The starting design is an antibody Fv set against Rpo8, a subunit of DNA-directed RNA polymerase from Sulfolobaceae. Every structure and every statement about binding here comes from computation, not measurement.

Target: MLSKNSYEYQELCRITSIEQGAIRGIDVIKLDCGKIKIDVDMISQINVFTANQQVKFIISKNKPEFTNNDFCAHGYVVTEKHQESYVTIISLFGPLIRIVSDESFCNKYNISIMDHVYVCIIKT

Starting design: VH: EVQLVQSGAEVKKPGESLKISCKGSGYTFTNHFIGWVRQMPGEGLEWLGIIFPLNSVTKYSPSFQGQVTISVDKSINTAYLHWSSLKASDTAMYFCARLLPRVVDRSGHDPVPDPWGQGTLVTVSS VL: EIQMTQSPSTLSASVGDRVTITCRASQSIDDYLAWYQQKPGKAPKLLIYKASFLESGVPSRFSASGSGTEFTLTISGLQPDDFATYYCQQTLLLPIAFGQGTKVEIK

Folding the sequences together gives this model.
Amino acid sequence: MLSKNSYEYQELCRITSIEQGAIRGIDVIKLDCGKIKIDVDMISQINVFTANQQVKFIISKNKPEFTNNDFCAHGYVVTEKHQESYVTIISLFGPLIRIVSDESFCNKYNISIMDHVYVCIIKT
Amino acid sequence: EVQLVQSGAEVKKPGESLKISCKGSGYTFTNHFIGWVRQMPGEGLEWLGIIFPLNSVTKYSPSFQGQVTISVDKSINTAYLHWSSLKASDTAMYFCARLLPRVVDRSGHDPVPDPWGQGTLVTVSS
Amino acid sequence: EIQMTQSPSTLSASVGDRVTITCRASQSIDDYLAWYQQKPGKAPKLLIYKASFLESGVPSRFSASGSGTEFTLTISGLQPDDFATYYCQQTLLLPIAFGQGTKVEIK
Repeated sequence: MLSKNSYEYQELCRITSIEQGAIRGIDVIKLDCGKIKIDVDMISQINVFTANQQVKFIISKNKPEFTNNDFCAHGYVVTEKHQESYVTIISLFGPLIRIVSDESFCNKYNISIMDHVYVCIIKT
Repeated sequence: EVQLVQSGAEVKKPGESLKISCKGSGYTFTNHFIGWVRQMPGEGLEWLGIIFPLNSVTKYSPSFQGQVTISVDKSINTAYLHWSSLKASDTAMYFCARLLPRVVDRSGHDPVPDPWGQGTLVTVSS
Repeated sequence: EIQMTQSPSTLSASVGDRVTITCRASQSIDDYLAWYQQKPGKAPKLLIYKASFLESGVPSRFSASGSGTEFTLTISGLQPDDFATYYCQQTLLLPIAFGQGTKVEIK
């Protein structure tokens, strides 16, 4: 019997670049997920990803399965603001995830401010 | 060097208001949760709540909801714990602490309080 | 919210002893657990993070293990500086919860 697995957000994304962040030892992984663009702060010493890589990006209230080749962390959805676009921020207790979308990410994927979530980047 | 420096000890009467402070330095104040821990005389440690300074979003422990207010002034990298009306049972040591990820591997983002402030003793007696 | 229970509440021991402190969580917290040492009038000092990893500068006589709901801290060869109160703390969910503490006293 197959288990039903429902993540709040799951998308195949392409890593377009990995750039040095404002703080030494933190890189920014830039993900193109189609209509949604995602920036991931990554501690350089644990980064296993490279530019142009296809990956699965997951946000889930339940811990996803992952392997030693993947990245998974947890944190809290701390803000969503709307200017020209919606910007949703997830805190990994220092490193940040920035999600840029045309519509409210939180409403669309049934996520609330201060929800606890897991954030994973899975190699494909 | 990362530091949290708290305001000095307070002696107050029941019914008075009080605001104690915790000033952070040596790190990006807006990027880290900061919170308050109470230790009543002879007792253990208990979280009161935490705040994310960038936008002041706050999460209180249920037993302290409505009892205290946690706030920040991010222009001076300072967090506050505020009572509008003190009770004798508020007598305790109060610590602030920053949540910092301890990283082991690609999944080991363990958010621990580090550093802690030096503590502020609040005494409430008639 | 997650409840943390430590045992024993108090432990009497002599210098050189091996002591073990147990911490139990009301639900699985995987390995999101930290251990602290606190001396009177001072802020807690981090000893162990992620259930088993020693913080920099902490003596190797401290060790810890566990995952899920049951965790242990061990001091092998107790020293005079180790007489203090020890706390476990879950680090998975906010609000963060501490155990009630274990006081290690000289016998």

Heavy- and light-chain residues carry the prefixes H: and L:, target residues carry none, and numbering is sequential along each chain. H:Phe33 and H:Phe52 rest on a largely hydrophobic surface that includes Val78, Phe93 and Met114. CDR-H3 runs from Phe93 to Ile46 and the backbone around Cys72, while the light chain meets Lys63, His74, Tyr76 and His116. Each round alters the template, meaning the best design so far.

In round 1, the binder bearing H:Val57Tyr + H:Arg106Trp + H:Pro111Asn + L:Asp30Trp is predicted to hold the target far more weakly than the template. In CDR-H3, tryptophan keeps the arginine's contact with Ile46 but none of its hydrogen bonds to the backbone of Asn68, Asp70 and Cys72. L:Trp30 lies against Lys63 without the aspartate's salt bridge. H:Tyr57 still meets Met114, and H:Asn111 hydrogen-bonds to His74. The lost polar contacts plausibly contribute, though no change is tested alone.

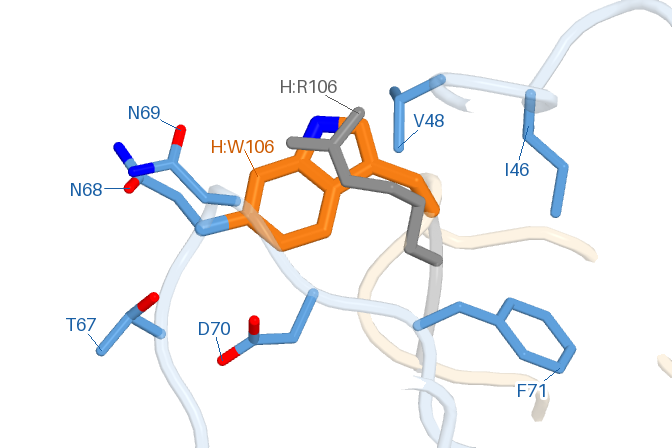
H:Arg106Trp near Ile46, Asn68 and Asp70, with the old side chain gray, the new one orange and target residues blue. These views use one predicted model apiece and draw its polar contacts as dashes; a bond that most other predictions lack is treated as absent in the text.

Round 2 tries H:Pro111Glu + L:Tyr32Trp, a variant that may well bind far less tightly than the template. The proline lay against His74 and Phe93, whereas glutamate only grazes Ile43 and Gln45. Elsewhere in CDR-H3, H:Val103 and H:Arg106 lose contacts. Since L:Trp32 still rests on His74, the likelier cause is a flexible, charged residue replacing a rigid, nonpolar one.

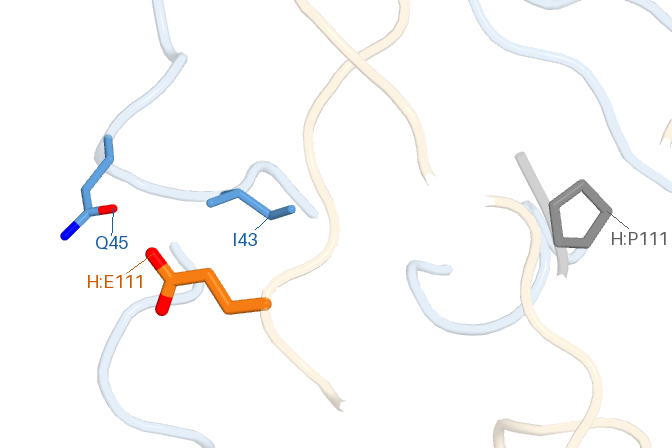
H:Pro111Glu near Ile43 and Gln45, with the old binder laid onto the new pose.

In round 3, the predicted affinity conferred by H:Asn55Arg + L:Leu92Arg trails that of the template. In CDR-H2, arginine gives up the asparagine's hydrogen bonds to Thr79 and the Val78 backbone, and brings positive charge close to Lys81. That probably outweighs the hydrogen bond L:Arg92 adds to Tyr118.

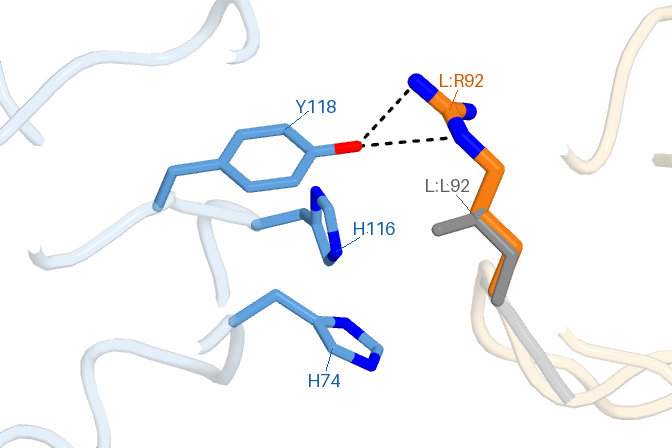
L:Leu92Arg beside His74, His116 and Tyr118.

The round 4 variant, H:Asn31Ile + H:Val103Asn, is judged about equivalent to the template in predicted binding and is not adopted. Like the asparagine before it, H:Ile31 in CDR-H1 only brushes Ser91, Gly94 and Leu96. H:Asn103 keeps the valine's contacts with Ile43 and Ile46, suggesting that this position tolerates a small polar residue.

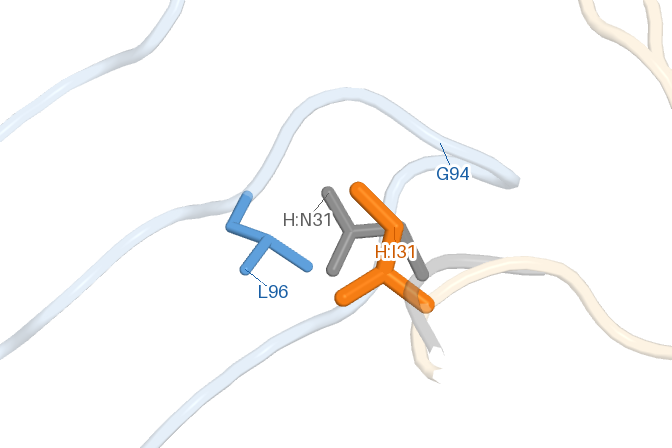
H:Asn31Ile beside Gly94 and Leu96.

After H:Phe33Tyr + H:Ile50Leu + H:Arg106Ser + H:Pro111Phe in round 5, modelled binding moves sharply downward. The variant cannot be placed reliably, so its contacts offer no explanation. H:Ile50 had no consistent contact, but the other replaced residues all sat in the interface, and serine is much too short to match the arginine's reach.

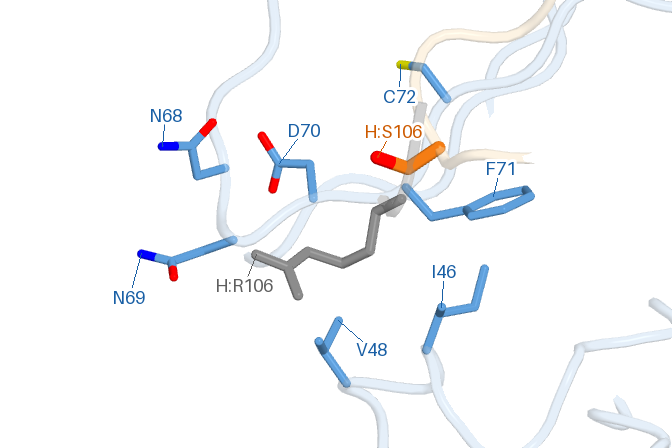
H:Arg106Ser with Ile46, Val48 and the stretch from Asn68 to Cys72.

In round 6, the binder bearing H:Leu54Ile + H:Asn55Tyr + H:Pro111Met + L:Thr91Phe is expected to stick far less well than the template. H:Tyr55 trades hydrogen bonds for packing against Val78, Thr79, Lys81 and Ile89. H:Met111 keeps Phe93 but loses His74, while H:Ile54 and L:Phe91 offer little contact. The binder shifts, and H:Arg106 lets go of Ile46, Asn68 and Asp70, which may account for much of the decline.

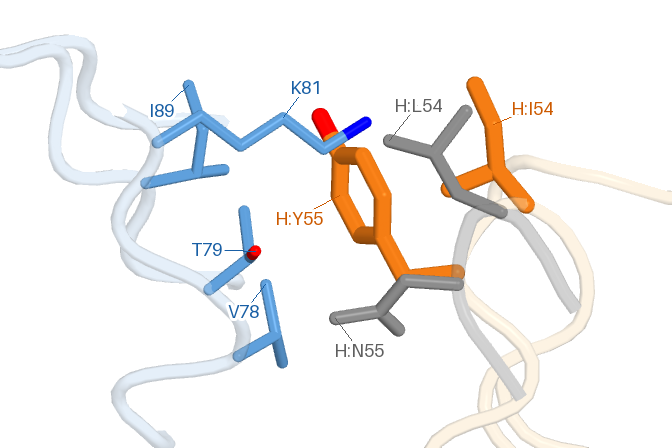
H:Asn55Tyr + H:Leu54Ile beside Val78, Thr79, Lys81 and Ile89.

The H:Phe52Tyr + L:Tyr32Phe variant of round 7 may well bind about as tightly as the template, which is retained. H:Tyr52 still covers Val78 and Ser91, and L:Phe32 still meets His74. At both sites the ring seems to matter more than the hydroxyl.

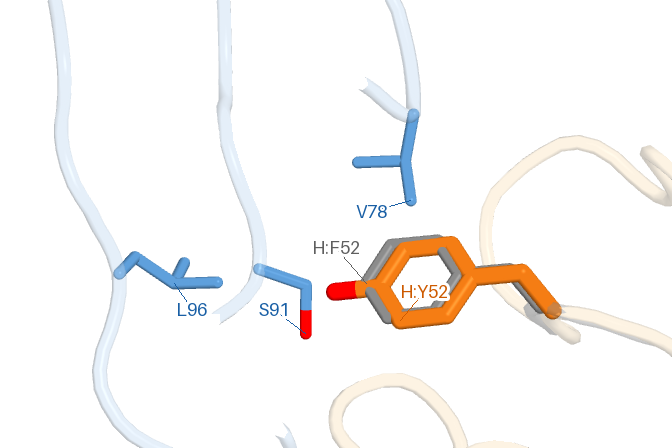
H:Phe52Tyr beside Val78, Ser91 and Leu96.

In round 8, the computed affinity conferred by H:Phe33Ile + H:Phe52Met + H:Leu100Asp + L:Leu94Val falls far short of the template's. No dependable pose emerges, so any explanation is tentative. The changes remove both rings from Val78, put a charge near Phe93 and shorten the side chain that lay against Tyr76.

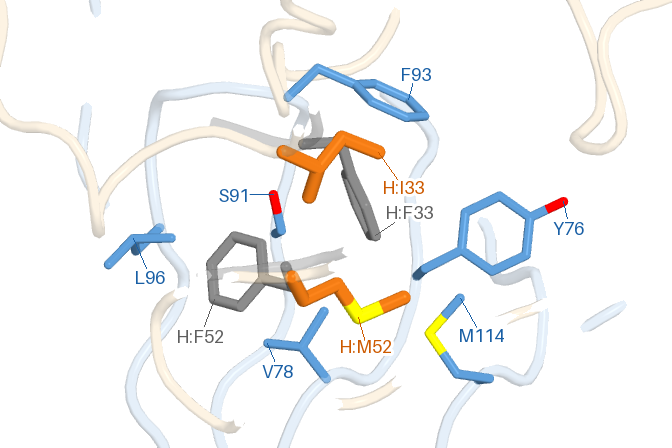
H:Phe33Ile + H:Phe52Met near Val78, Phe93 and Met114, with the variant laid onto the earlier design's pose.

The round 9 variant, H:Phe33Tyr + H:Pro101Arg + H:Pro111His + L:Leu92Phe, is judged far worse than the template in predicted binding. Its placement is also too uncertain to give contacts. All three replaced heavy-chain residues touched Phe93 and all become more polar, which may suit that surface poorly.

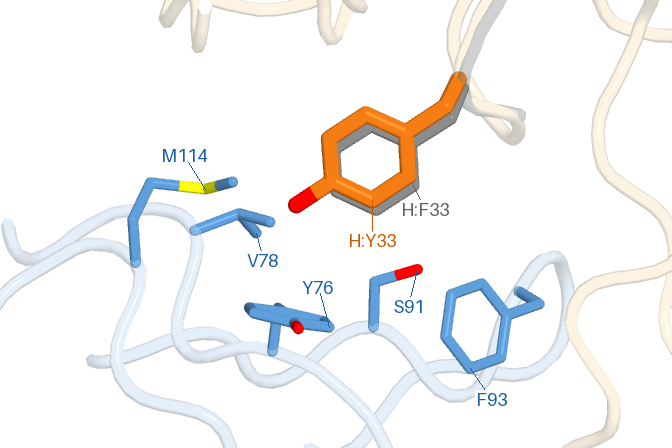
H:Phe33Tyr near Tyr76, Val78, Phe93 and Met114, with the variant laid onto the earlier design's pose.

After H:Asn31Tyr + H:Pro101Ala in round 10, modelled binding moves upward. Tyrosine settles against Leu96, which asparagine only skimmed. Alanine keeps the proline's packing on Phe93 and adds a backbone-to-backbone hydrogen bond with it, plausibly because alanine has the amide hydrogen that proline lacks. Either change may contribute, and both enter the template.

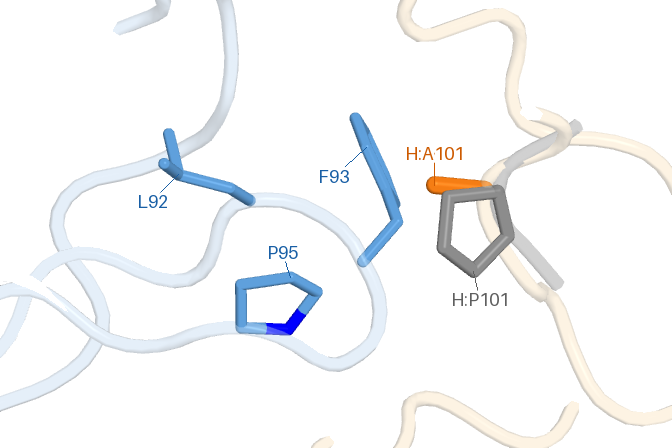
H:Pro101Ala beside Leu92, Phe93 and Pro95.

In round 11, the binder bearing H:Ala101Tyr + L:Leu93Ser is predicted to stick less well than the new template. Tyrosine keeps the backbone bond to Phe93 and reaches Ile43 and Pro95, but H:Arg106 loses its bonds to Asn68 and Cys72, and H:His109 its bond to His74. The bulky ring may displace CDR-H3. Serine also gives up the leucine's packing on His116.

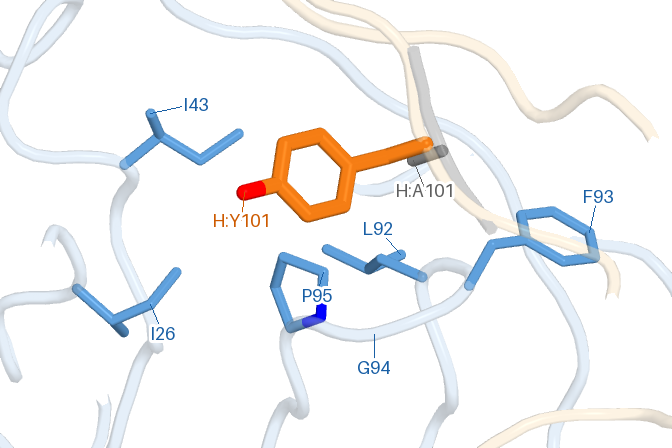
H:Ala101Tyr among Ile43, Phe93 and Pro95.

The H:Thr28Ile + H:His109Ile variant of round 12 may well match the template in binding, and is not carried forward. H:Ile28 in CDR-H1 packs against Ile23, which threonine hardly reached. H:Ile109 keeps Ala73 and gains Leu92, but loses Phe71 and the hydrogen bond to His74. Gains and losses may cancel.

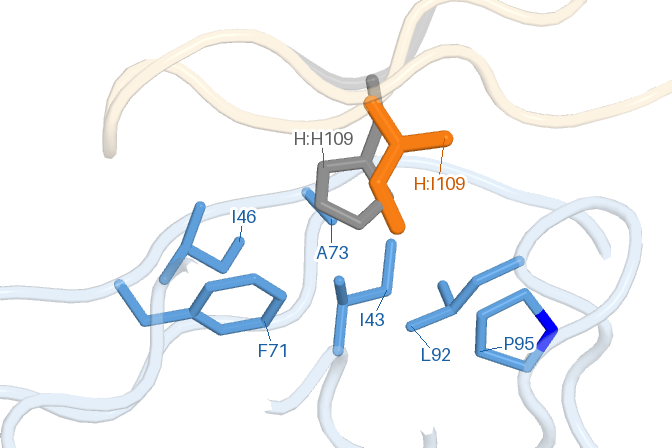
H:His109Ile beside Phe71, Ala73 and Leu92.

In round 13, the predicted affinity conferred by H:Thr28Ile + H:Phe33Trp + H:Val57Leu + L:Pro95Leu exceeds that of the template. H:Ile28 again meets Ile23. H:Trp33 gives up Tyr76 but keeps Val78, Phe93 and Met114, and the longer H:Leu57 in CDR-H2 extends from Met114 to Val78 and Ile113. H:Tyr31 gains a backbone bond to Gly94, while L:Leu95 makes no consistent contact. Fuller hydrophobic coverage is a reasonable explanation, though the credit cannot be divided. All four changes join the template.

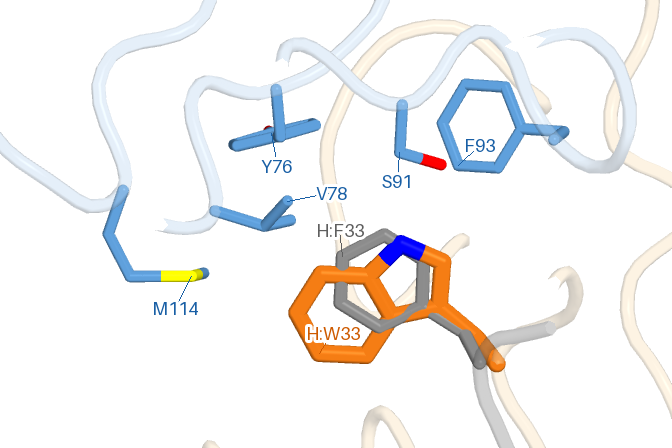
H:Phe33Trp beside Tyr76, Val78, Phe93 and Met114.

The round 14 variant, H:Ile28Met + H:Trp33Ile + H:Leu100Tyr + L:Tyr32Asn, is judged worse than the template in predicted binding. H:Ile33 retains only Phe93, L:Asn32 scarcely reaches His74, and H:Phe52 loses Ser91. H:Met28 preserves the Ile23 contact, and H:Tyr100 remains marginal. Removing the rings at H:33 and L:32 probably leaves the interface underpacked.

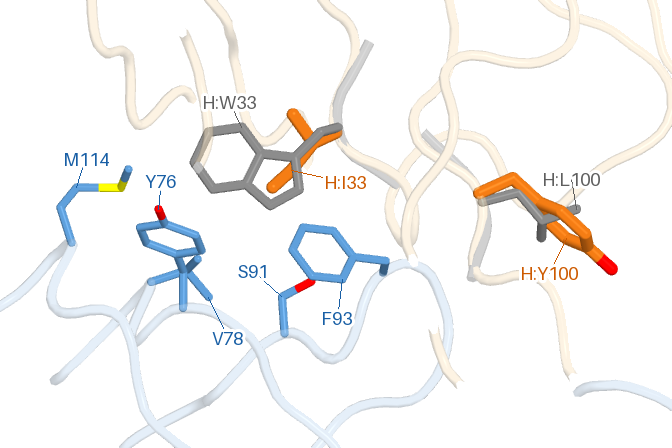
H:Trp33Ile + H:Leu100Tyr near Val78, Phe93 and Met114.

After H:Leu54Trp + H:Arg106Lys in round 15, modelled binding moves neither clearly up nor down, and the template stands. Lysine keeps Ile46, Val48 and the backbone bond to Cys72, but loses Phe71 and the bonds to Asn68 and Asp70. H:Trp54 gains packing on Leu96. Either lysine is an adequate substitute or the tryptophan offsets its cost.

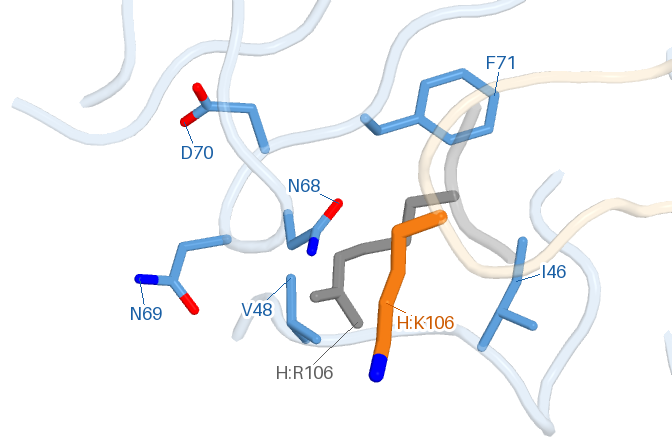
H:Arg106Lys beside Ile46, Val48, Asn68 and Asp70.

The best design is the round 13 template, carrying H:Thr28Ile + H:Asn31Tyr + H:Phe33Trp + H:Val57Leu + H:Pro101Ala + L:Pro95Leu. It has a confidently modelled interface and is predicted to bind far better than the start.

Final design: VH: EVQLVQSGAEVKKPGESLKISCKGSGYIFTYHWIGWVRQMPGEGLEWLGIIFPLNSLTKYSPSFQGQVTISVDKSINTAYLHWSSLKASDTAMYFCARLLARVVDRSGHDPVPDPWGQGTLVTVSS VL: EIQMTQSPSTLSASVGDRVTITCRASQSIDDYLAWYQQKPGKAPKLLIYKASFLESGVPSRFSASGSGTEFTLTISGLQPDDFATYYCQQTLLLLIAFGQGTKVEIK

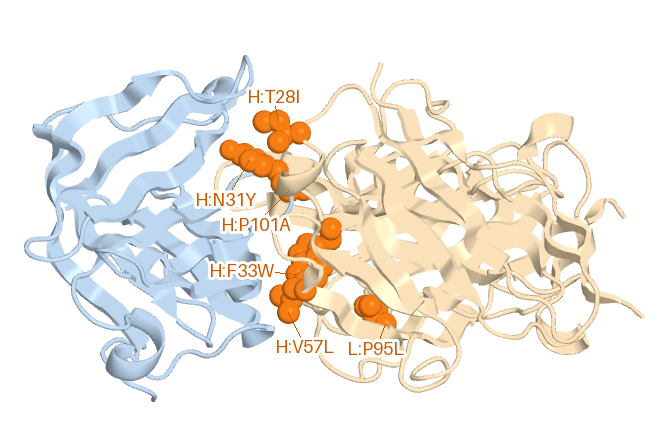
The final complex, with the target pale blue, the binder pale orange and side chains that differ from the start as orange spheres.

For this target, the predictions favor broad hydrophobic coverage of Val78, Phe93 and Met114, using tryptophan at H:33, an aromatic ring at H:52 and leucine at H:57. Tyrosine at H:31 and isoleucine at H:28 extend that coverage to Leu96 and Ile23. In CDR-H3, they favor a small residue with a free backbone amide at H:101, a long basic side chain at H:106 and proline at H:111. Around this core, they support asparagine at H:55, aspartate at L:30 facing Lys63, a ring at L:32 against His74, and leucines at L:93 and L:94.

Most changes were tested in groups, so the cautions are likewise inferences. The predictions disfavor positive charge near Lys81, isoleucine or tyrosine at H:33, bulk at H:101 and, most consistently, replacing H:Pro111, since every variant that did so is predicted to bind far worse.